# Side-chain changes in a minibinder for a DUF1971 protein

A protein surface that mixes nonpolar side chains with charged groups and exposed backbone poses a chemical problem: a binder must cover the former without depriving the latter of polar partners. The site studied here was such a surface, on a DUF1971 domain-containing protein from Sphingorhabdus profundilacus. All structures and binding outcomes below came from computational prediction, and none was measured.

Target sequence, possibly one domain of the protein: MSCAVWRDYGHIPSDDFLMSHVQGYTLPVNAACYRTLGPWNTDEIPTGLKGQHQLKAGSWAVIKILSGKIDFVWDDESAKPAITLEARMELTVPPLVLHHLVPDGPVAMTLSFYREGQTV

Starting 66-residue minibinder: QLLLNASIELEGATPKEQQLALSEFELKMFQQGPDTQEEADRIRRRFKRDLRKTYKNVKLNYSAEF

The two are predicted to dock like this:
């Protein structure tokens, strides 16, 4: 086990750089996180995430998978296949779009809520 | 930012059922994102009413900062 010398002095938000972002929606540039729920293991995931639901206007969410996997379904897009979210993947959910999660084995995840900011 | 502390007590519920119910309440609060105490109180009242469909004694308390 070697100790690598790293010149970047801890100013890197390293965990965010290691996440793989699912292609699709992106947060507005002025969005600010106002709550993170979890981490949840498989049996701890609220049932409200497994039925069709949506976010209030102006609110976004980011799903992060810490380990394992879970399936995600866009319910407003009838032809869209389920997306398998695996460890180190994150997915951004926009306001007012129906969606739900489908458990498929062990998983650990977090859910972070973002509010659109105001412009000056 | 909504800062939420909550507790729940459900008569006859297992510890896992109580923890899940608490997570469900937290999810509802942050999904709806209330901006005032009155909005948050409405969410809490509706959630408690829905829980009473399953549990006879429901104690749900919270404090929130907006």
């Amino acid at each position: 086990m070697s100790c690598a010398v790293w010149r970047d002095y801890g100013h890197i938000p390293s965990d965010d750089f290691l996440m793989s972002h699912v292609q699709g929606y992106t947060l507005p540039v002025n969005a600010a996180c106002y709550r993170t729920l979890g981490p949840w293991n498989t049996d701890e995931i609220p049932t409200g995430l497994k039925g069709q639901h949506q976010l209030k206007a102006g609110s976004w969410a980011v799903i992060k998978i810490l380990s394992g996997k879970i399936d995600f379904v866009w319910d407003d897009e009838s032809a869209k296949p389920a997306i398998t979210l695996e460890a180190r993947m994150e997915l951004t959910v926009p306001p007012l779009v129906l969606h739900h999660l489908v458990p498929d084995g062990p998983v650990a995840m977090t859910l972070s809520f973002y509010r659109e900011g105001q412009t000056v | 930012q909504l800062l939420l502390n909550a507790s729940i007590e459900l008569e006859g519920a297992t510890p896992k059922e109580q923890q899940l119910a608490l997570s469900e309440f937290e999810l509802k609060m942050f999904q709806q994102g209330p901006d005032t105490q009155e909005e948050a109180d409405r969410i809490r009242r509706r959630f408690k009413r829905d829980l009473r469909k399953t549990y006879k004694n429901v104690k749900l308390n919270y404090s929130a900062e907006f």

The starting design met the target with its first helix and the following loop. On that helix, Glu24 hydrogen-bonded to target Thr47 and Gly48, Leu27 lay against target Leu37, Pro46, Gly48 and Leu49, and Phe30 covered target Tyr34, Arg35, Leu37 and Phe113. Each mutant was built on, and compared with, the best design so far, called the baseline. All changes were made in the binder.

## 1. Gly33Leu

With Gly33Leu, predicted binding to the target became much better. Gly33, in the loop after the first helix, had offered only backbone hydrogen bonds to target Lys56 and Arg115. Leucine kept the bond to Lys56 and laid its side chain against target Tyr34 and Arg115. The gain plausibly came from covering an aromatic ring and the hydrocarbon portion of an arginine, which glycine could not do. This mutant became the baseline.

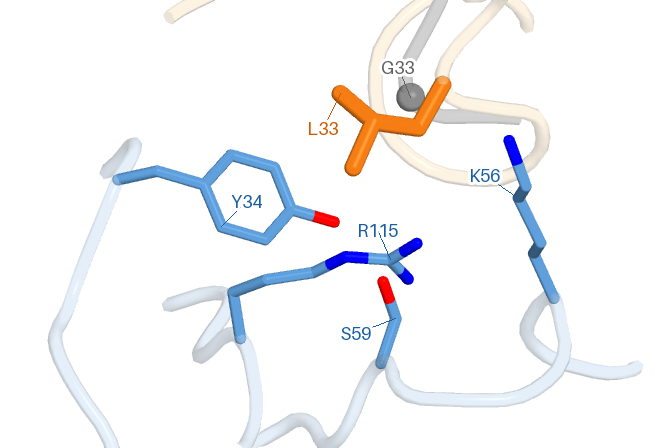
Gly33Leu beside target Tyr34, Lys56, Ser59 and Arg115, with the old residue gray, the new side chain orange and target residues blue. Here and below, any dashes link polar atoms that lie close in one sampled model; the text counts only contacts that most of the models share.

## 2. Gln1Arg/Lys16Phe

Following Gln1Arg/Lys16Phe, the target was predicted to be bound far worse than by the baseline. Lys16, in the first helix, had formed a salt bridge with target Asp43. The binder now adopted a different pose, with Phe16 against target Leu49 and His53. At the N-terminus, Gln1 had grazed target Gln118, and arginine found no lasting partner. The new ring may have favored a competing arrangement, but the two changes were not separated. Both were discarded.

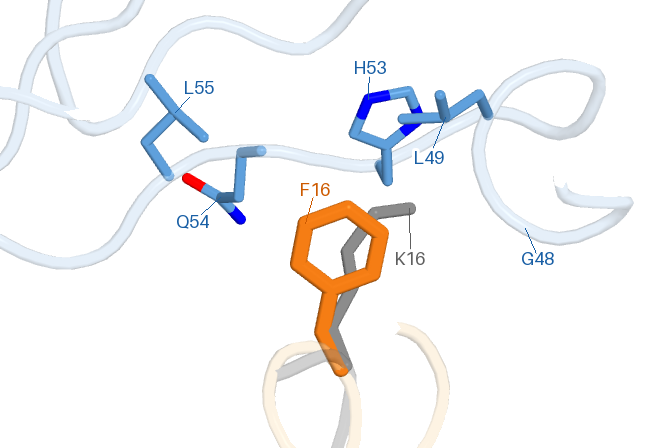
Lys16Phe near target Gly48, Leu49, His53, Gln54 and Leu55, with the old binder laid onto the new pose.

## 3. Ser23Asn

Ser23Asn was a probable wash for predicted binding. Ser23, in the first helix, had only brushed target Trp40 and Pro46, whereas asparagine hydrogen-bonded to the backbone of target Glu44. Binder Gln32 gained a backbone bond to target Lys56, but binder Gln31 and Asp35 lost their polar links to that lysine, and Leu27 left target Leu37. Gains and losses may have cancelled, and the baseline stood.

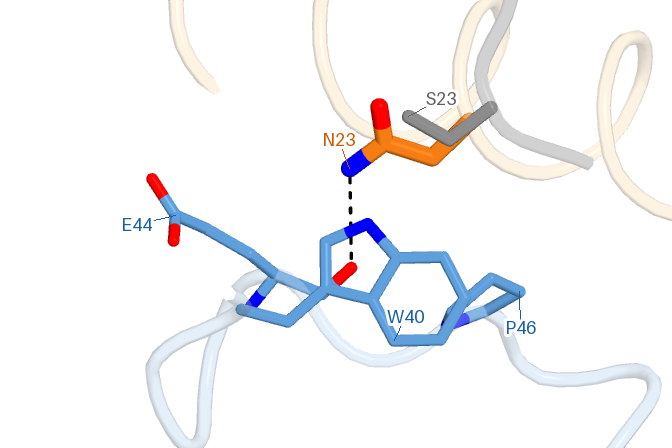
Ser23Asn beside target Trp40, Glu44 and Pro46.

## 4. Ser23Asp

Ser23Asp probably impaired binding, according to the prediction, and was not kept. Aspartate replaced serine's faint contacts with a hydrogen bond to target Trp40. Binder Lys16 came against target Glu44, while binder Gln31 lost its backbone bond to target Lys56. A negative charge near target Asp43 and Glu44 may have cost more than the new bond returned.

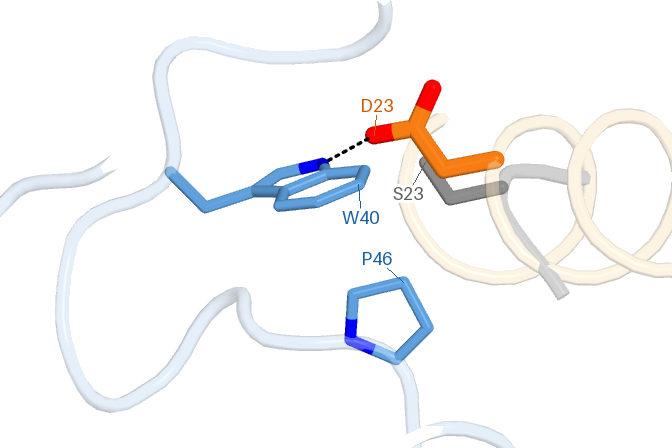
Ser23Asp beside target Trp40 and Pro46.

## 5. Phe30Trp

When it came to Phe30Trp, predicted binding stayed about where it was. Near the end of the first helix, tryptophan preserved phenylalanine's backbone bond to target Tyr34 and its packing with Tyr34, Arg35 and Phe113, and also reached Leu37. However, binder Leu27 lost Leu37, binder Glu26 lost a salt bridge with target Arg35, and binder Gln31 lost its backbone bond to target Lys56. This strand surface apparently accepted a larger ring without rewarding it, so Phe30 remained.

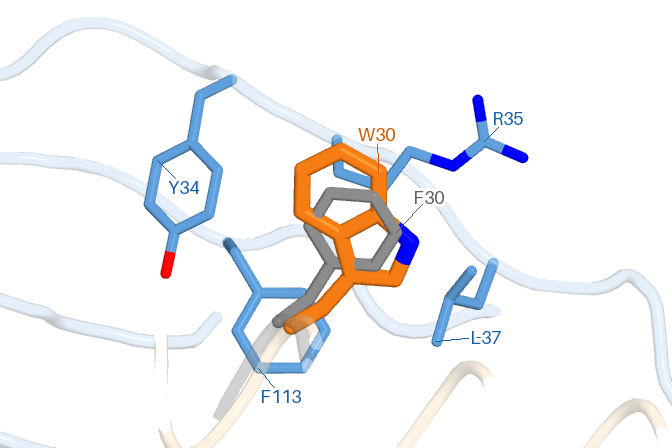
Phe30Trp with target Tyr34, Arg35, Leu37 and Phe113.

## 6. Leu27Phe

After Leu27Phe, the target was expected to be bound better than by the baseline. Like leucine, phenylalanine contacted target Pro46, Gly48 and Leu49 from the first helix. It gave up Leu37 but extended to target His53, Leu111 and Phe113, suggesting that the ring filled a mostly nonpolar pocket more completely. Binder Gln31 also exchanged its backbone bond with target Lys56 for a hydrogen bond to the backbone of Gln54. The change was carried forward.

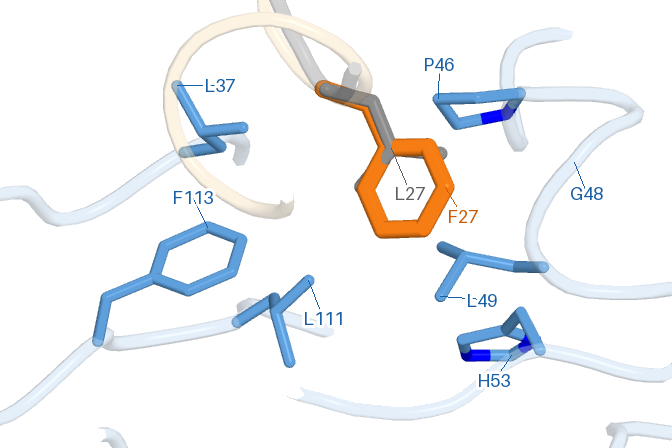
Leu27Phe among target Leu37, Pro46, Gly48, Leu49, His53, Leu111 and Phe113.

## 7. Gln32Asp/Asp35Leu

Gln32Asp/Asp35Leu gave a probable large impairment in modelled binding. Gln32, at the end of the first helix, had scarcely reached target Lys56, while aspartate lay against it and made a backbone bond. In the loop, Leu35 lost the salt bridge from Asp35 to Lys56 and gained no stable contact. Binder Leu33 lost its bond to Lys56 and traded its packing with target Arg115 for a backbone bond. That disturbance may explain the result, though neither change could be singled out. Both were dropped.

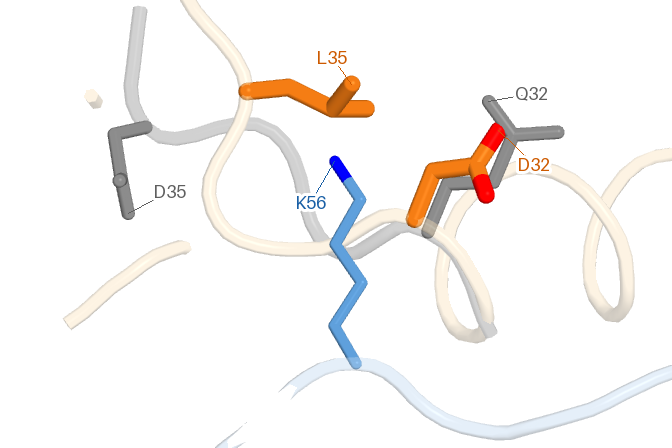
Gln32Asp/Asp35Leu near target Lys56.

## 8. Lys16Gln

Lys16Gln probably made little difference to predicted binding. Glutamine lost the salt bridge with target Asp43 and had no persistent partner, while binder Gln1 picked up packing and a hydrogen bond with target Tyr34. The bridge thus appeared dispensable, making its loss alone an unlikely explanation for mutant 2. Lys16 stayed in the baseline.

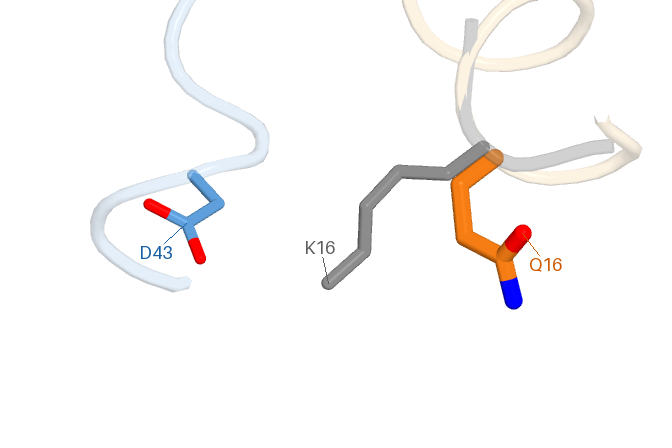
Lys16Gln near target Asp43.

## 9. Glu24Ile/Phe30Leu

With Glu24Ile/Phe30Leu, predicted binding became much worse. The binder could not be placed reliably, so no new contacts could be described. Isoleucine could not reproduce the hydrogen bonds from Glu24 to the backbone of target Thr47 and Gly48, and leucine lacked the ring that Phe30 had set against target Tyr34, Arg35 and Phe113. Either loss could have been responsible, and neither change was kept.

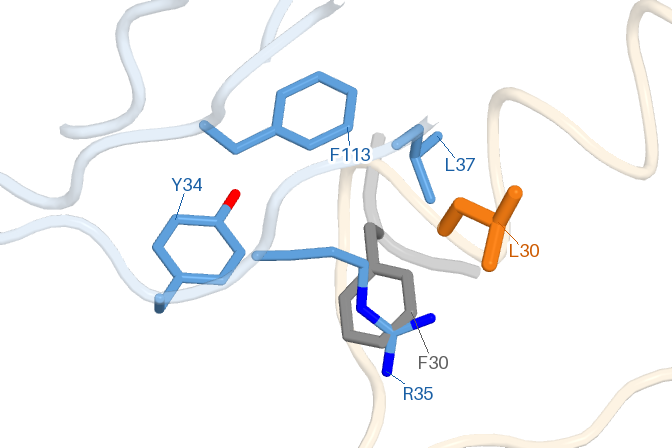
Phe30Leu with target Tyr34, Arg35, Leu37 and Phe113.

## 10. Phe27Tyr

Following Phe27Tyr, the target was predicted to be bound worse than by the baseline. Tyrosine retained contact with target Pro46, Gly48, Leu49, Leu111 and Phe113, but hydrogen-bonded to His53 where phenylalanine had packed against it. The bond may not have repaid the cost of taking a hydroxyl out of water and fitting it into nonpolar surroundings. Phe27 was retained.

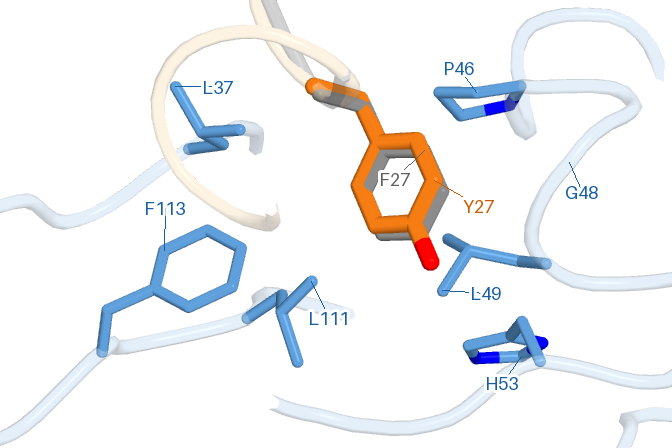
Phe27Tyr among target Leu37, Pro46, Gly48, Leu49, His53, Leu111 and Phe113.

## 11. Ser23Asn/Asp35Ala

Ser23Asn/Asp35Ala was a probable improvement in computed binding and became the baseline. Asn23 again replaced serine's slight contacts with a bond to the backbone of target Glu44. Ala35 gave up the salt bridge with target Lys56 and made no lasting contact, while binder Gln32 gained a backbone bond to that lysine. Ser23Asn alone had been neutral before Phe27 was present, and Asp35Ala was not tested alone, so the credit could not be divided. The Asp35 bridge, however, appeared unnecessary.

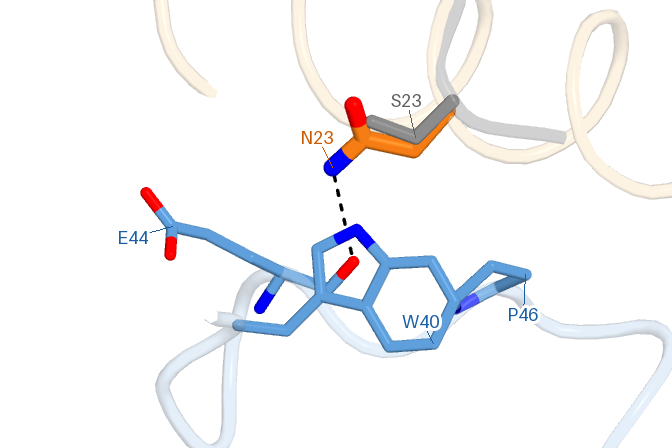
Ser23Asn beside target Trp40, Glu44 and Pro46.

## 12. Leu33Thr

Leu33Thr probably weakened binding in the model and was discarded. Threonine rested against target Lys56, without leucine's backbone bond to it or its packing with target Tyr34 and Arg115. Binder Phe30 and Gln32 also lost their backbone bonds to Tyr34 and Lys56, respectively, although binder Gln1 gained contact with Tyr34. As with glycine, the result suggested that this loop position benefited from a longer nonpolar side chain.

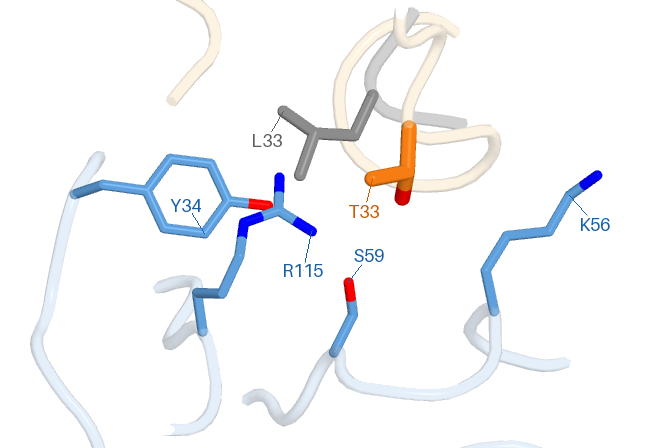
Leu33Thr beside target Tyr34, Lys56, Ser59 and Arg115.

## 13. Phe27Gly

In the case of Phe27Gly, predicted binding fell sharply. The ring's packing across the pocket was gone, leaving only marginal contact with target Leu37 and Phe113, and binder Glu24 lost its bond to the backbone of target Thr47. The empty pocket was the likely cause, perhaps compounded by glycine's tendency to loosen a helix. The baseline was unchanged.

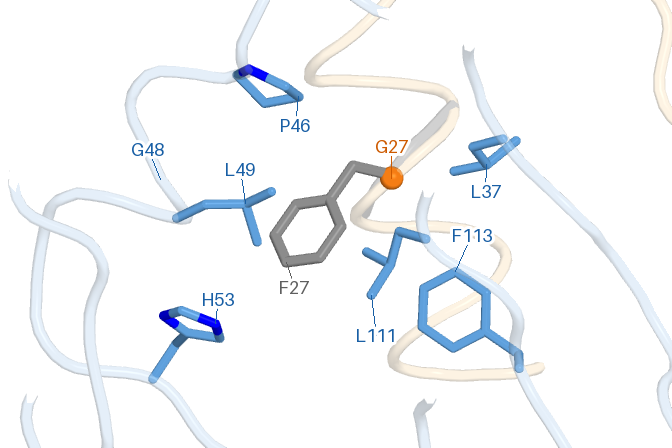
Phe27Gly among target Leu37, Pro46, Gly48, Leu49, His53, Leu111 and Phe113.

## 14. Phe27Ala

After Phe27Ala, the target was expected to be bound far worse than by the baseline. Of the ring's partners, alanine reached only target Pro46. Binder Gln31 moved against target Phe113 and lost its bond to the backbone of Gln54. Because alanine suits helices well, this result pointed to lost nonpolar bulk as the main problem shared with glycine. Phe27 again remained.

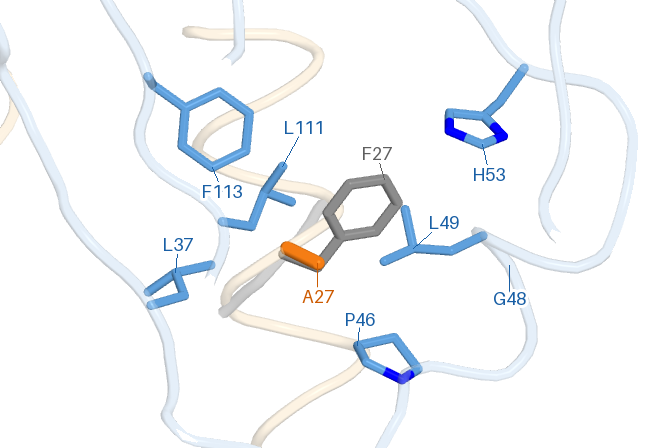
Phe27Ala among target Leu37, Pro46, Gly48, Leu49, His53, Leu111 and Phe113.

## 15. Asn23Gln/Glu24Met

Asn23Gln/Glu24Met produced a probable large loss of predicted binding and was not kept. The longer Gln23 lost the bond to the backbone of target Glu44. Met24 still lay against target Pro46 and Thr47 but lacked glutamate's bonds to the backbone of Thr47 and Gly48. Among other shifts, binder Phe27 left target His53, and binder Lys16 moved its salt bridge from target Asp43 to Glu44. Together with mutant 9, this suggested a need for the Glu24 carboxylate, although neither mutant isolated it.

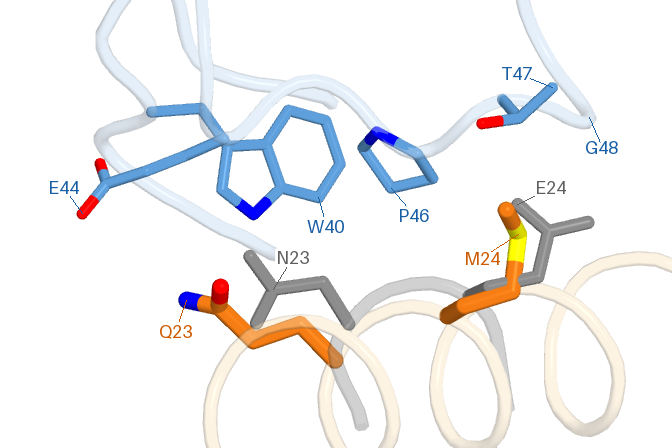
Asn23Gln/Glu24Met beside target Trp40, Glu44, Pro46, Thr47 and Gly48.

## 16. Gln32Arg

Gln32Arg probably left binding much as it was, by prediction, and was not adopted. Arginine kept the hydrogen bond that glutamine had made to target Lys56. That bond used the binder's backbone, which may explain why a new positive charge mattered so little.

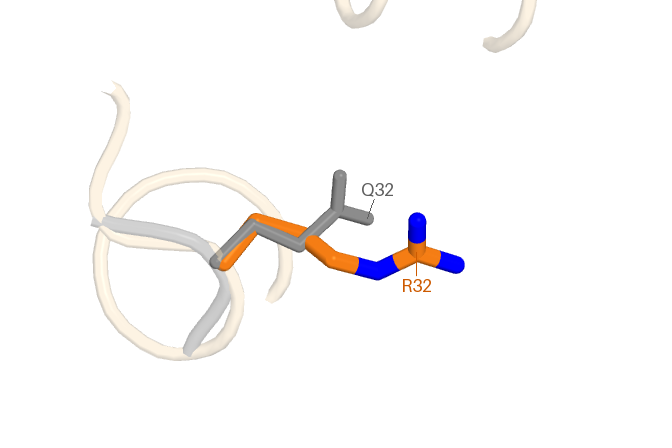
Gln32Arg, with no target residue close enough to be drawn.

## 17. Gln32Glu

With Gln32Glu, predicted binding likewise stayed about level, and Gln32 was retained. Glutamate preserved the backbone bond to target Lys56 without forming a salt bridge. Tolerance of either charge implied that this side chain contributed little, and that negative charge here was unlikely by itself to explain mutant 7.

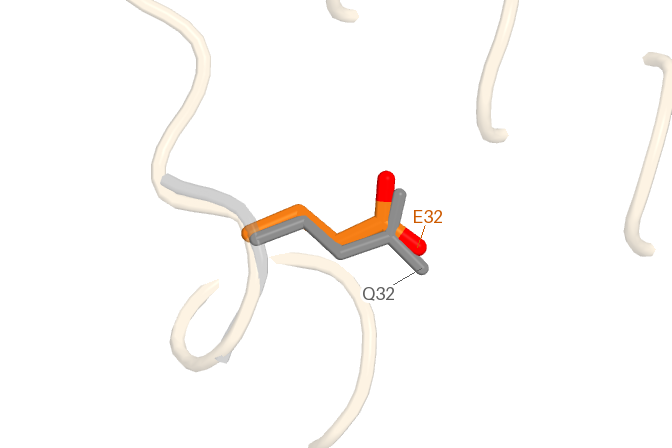
Gln32Glu, with no target residue close enough to be drawn.

## 18. Glu26Lys

Following Glu26Lys, the target was predicted to be bound about as well as by the baseline. Glu26, in the first helix, had only skimmed target Arg35 and Leu37, and lysine skimmed Leu37 alone. The pose shifted, but the position seemed too peripheral for charge reversal to matter much. The change was not carried forward.

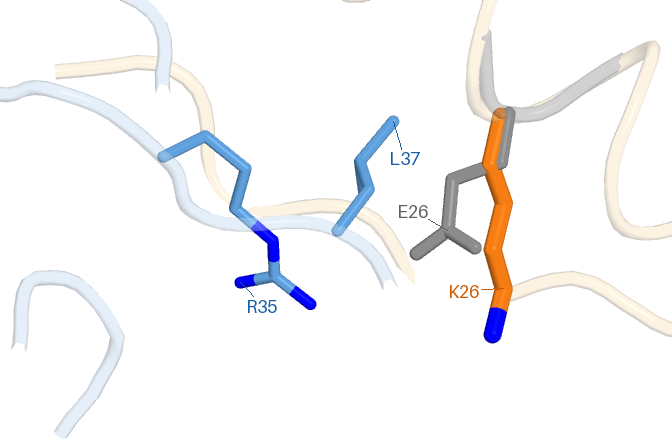
Glu26Lys near target Arg35 and Leu37.

## The resulting design and the target's preferences

The best design was mutant 11, which carried Ser23Asn/Leu27Phe/Gly33Leu/Asp35Ala. It was predicted to bind far better than the starting design, with a confidently modelled interface.

Final sequence: QLLLNASIELEGATPKEQQLALNEFEFKMFQQLPATQEEADRIRRRFKRDLRKTYKNVKLNYSAEF

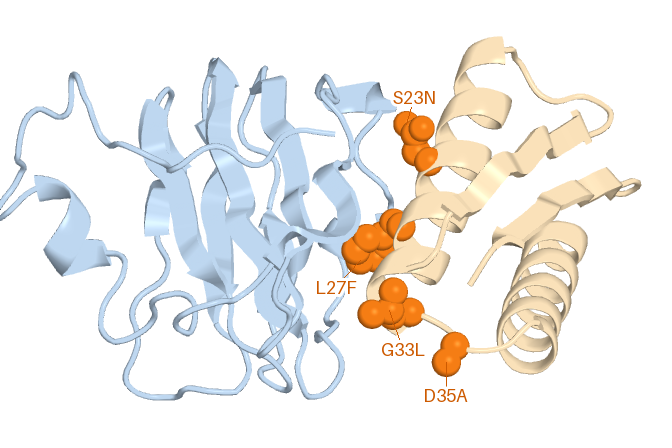
The final complex, with the target pale blue, the binder pale orange and side chains that differ from the start as orange spheres.

The predictions favored a nonpolar core built on binder positions 27, 30 and 33. Position 27 did best with phenylalanine in the pocket formed by target Pro46, Gly48, Leu49, His53, Leu111 and Phe113. Position 30 accepted either phenylalanine or tryptophan over target Tyr34, Arg35, Leu37 and Phe113. Position 33 favored leucine against target Tyr34 and Arg115.

Around this core, the favored design hydrogen-bonded to the target's backbone: binder Glu24 to Thr47 and Gly48, Asn23 to Glu44, and Gln31 to Gln54. The individual value of these bonds was less certain. Binder positions 16, 26 and 32 tolerated changes of charge, and the salt bridges from positions 16 and 35 appeared expendable.

The predictions argued against a small residue or a ring hydroxyl at position 27, glycine or threonine at 33, and aspartate at 23. With the caution due to paired changes, they also disfavored replacing Glu24 with a nonpolar residue.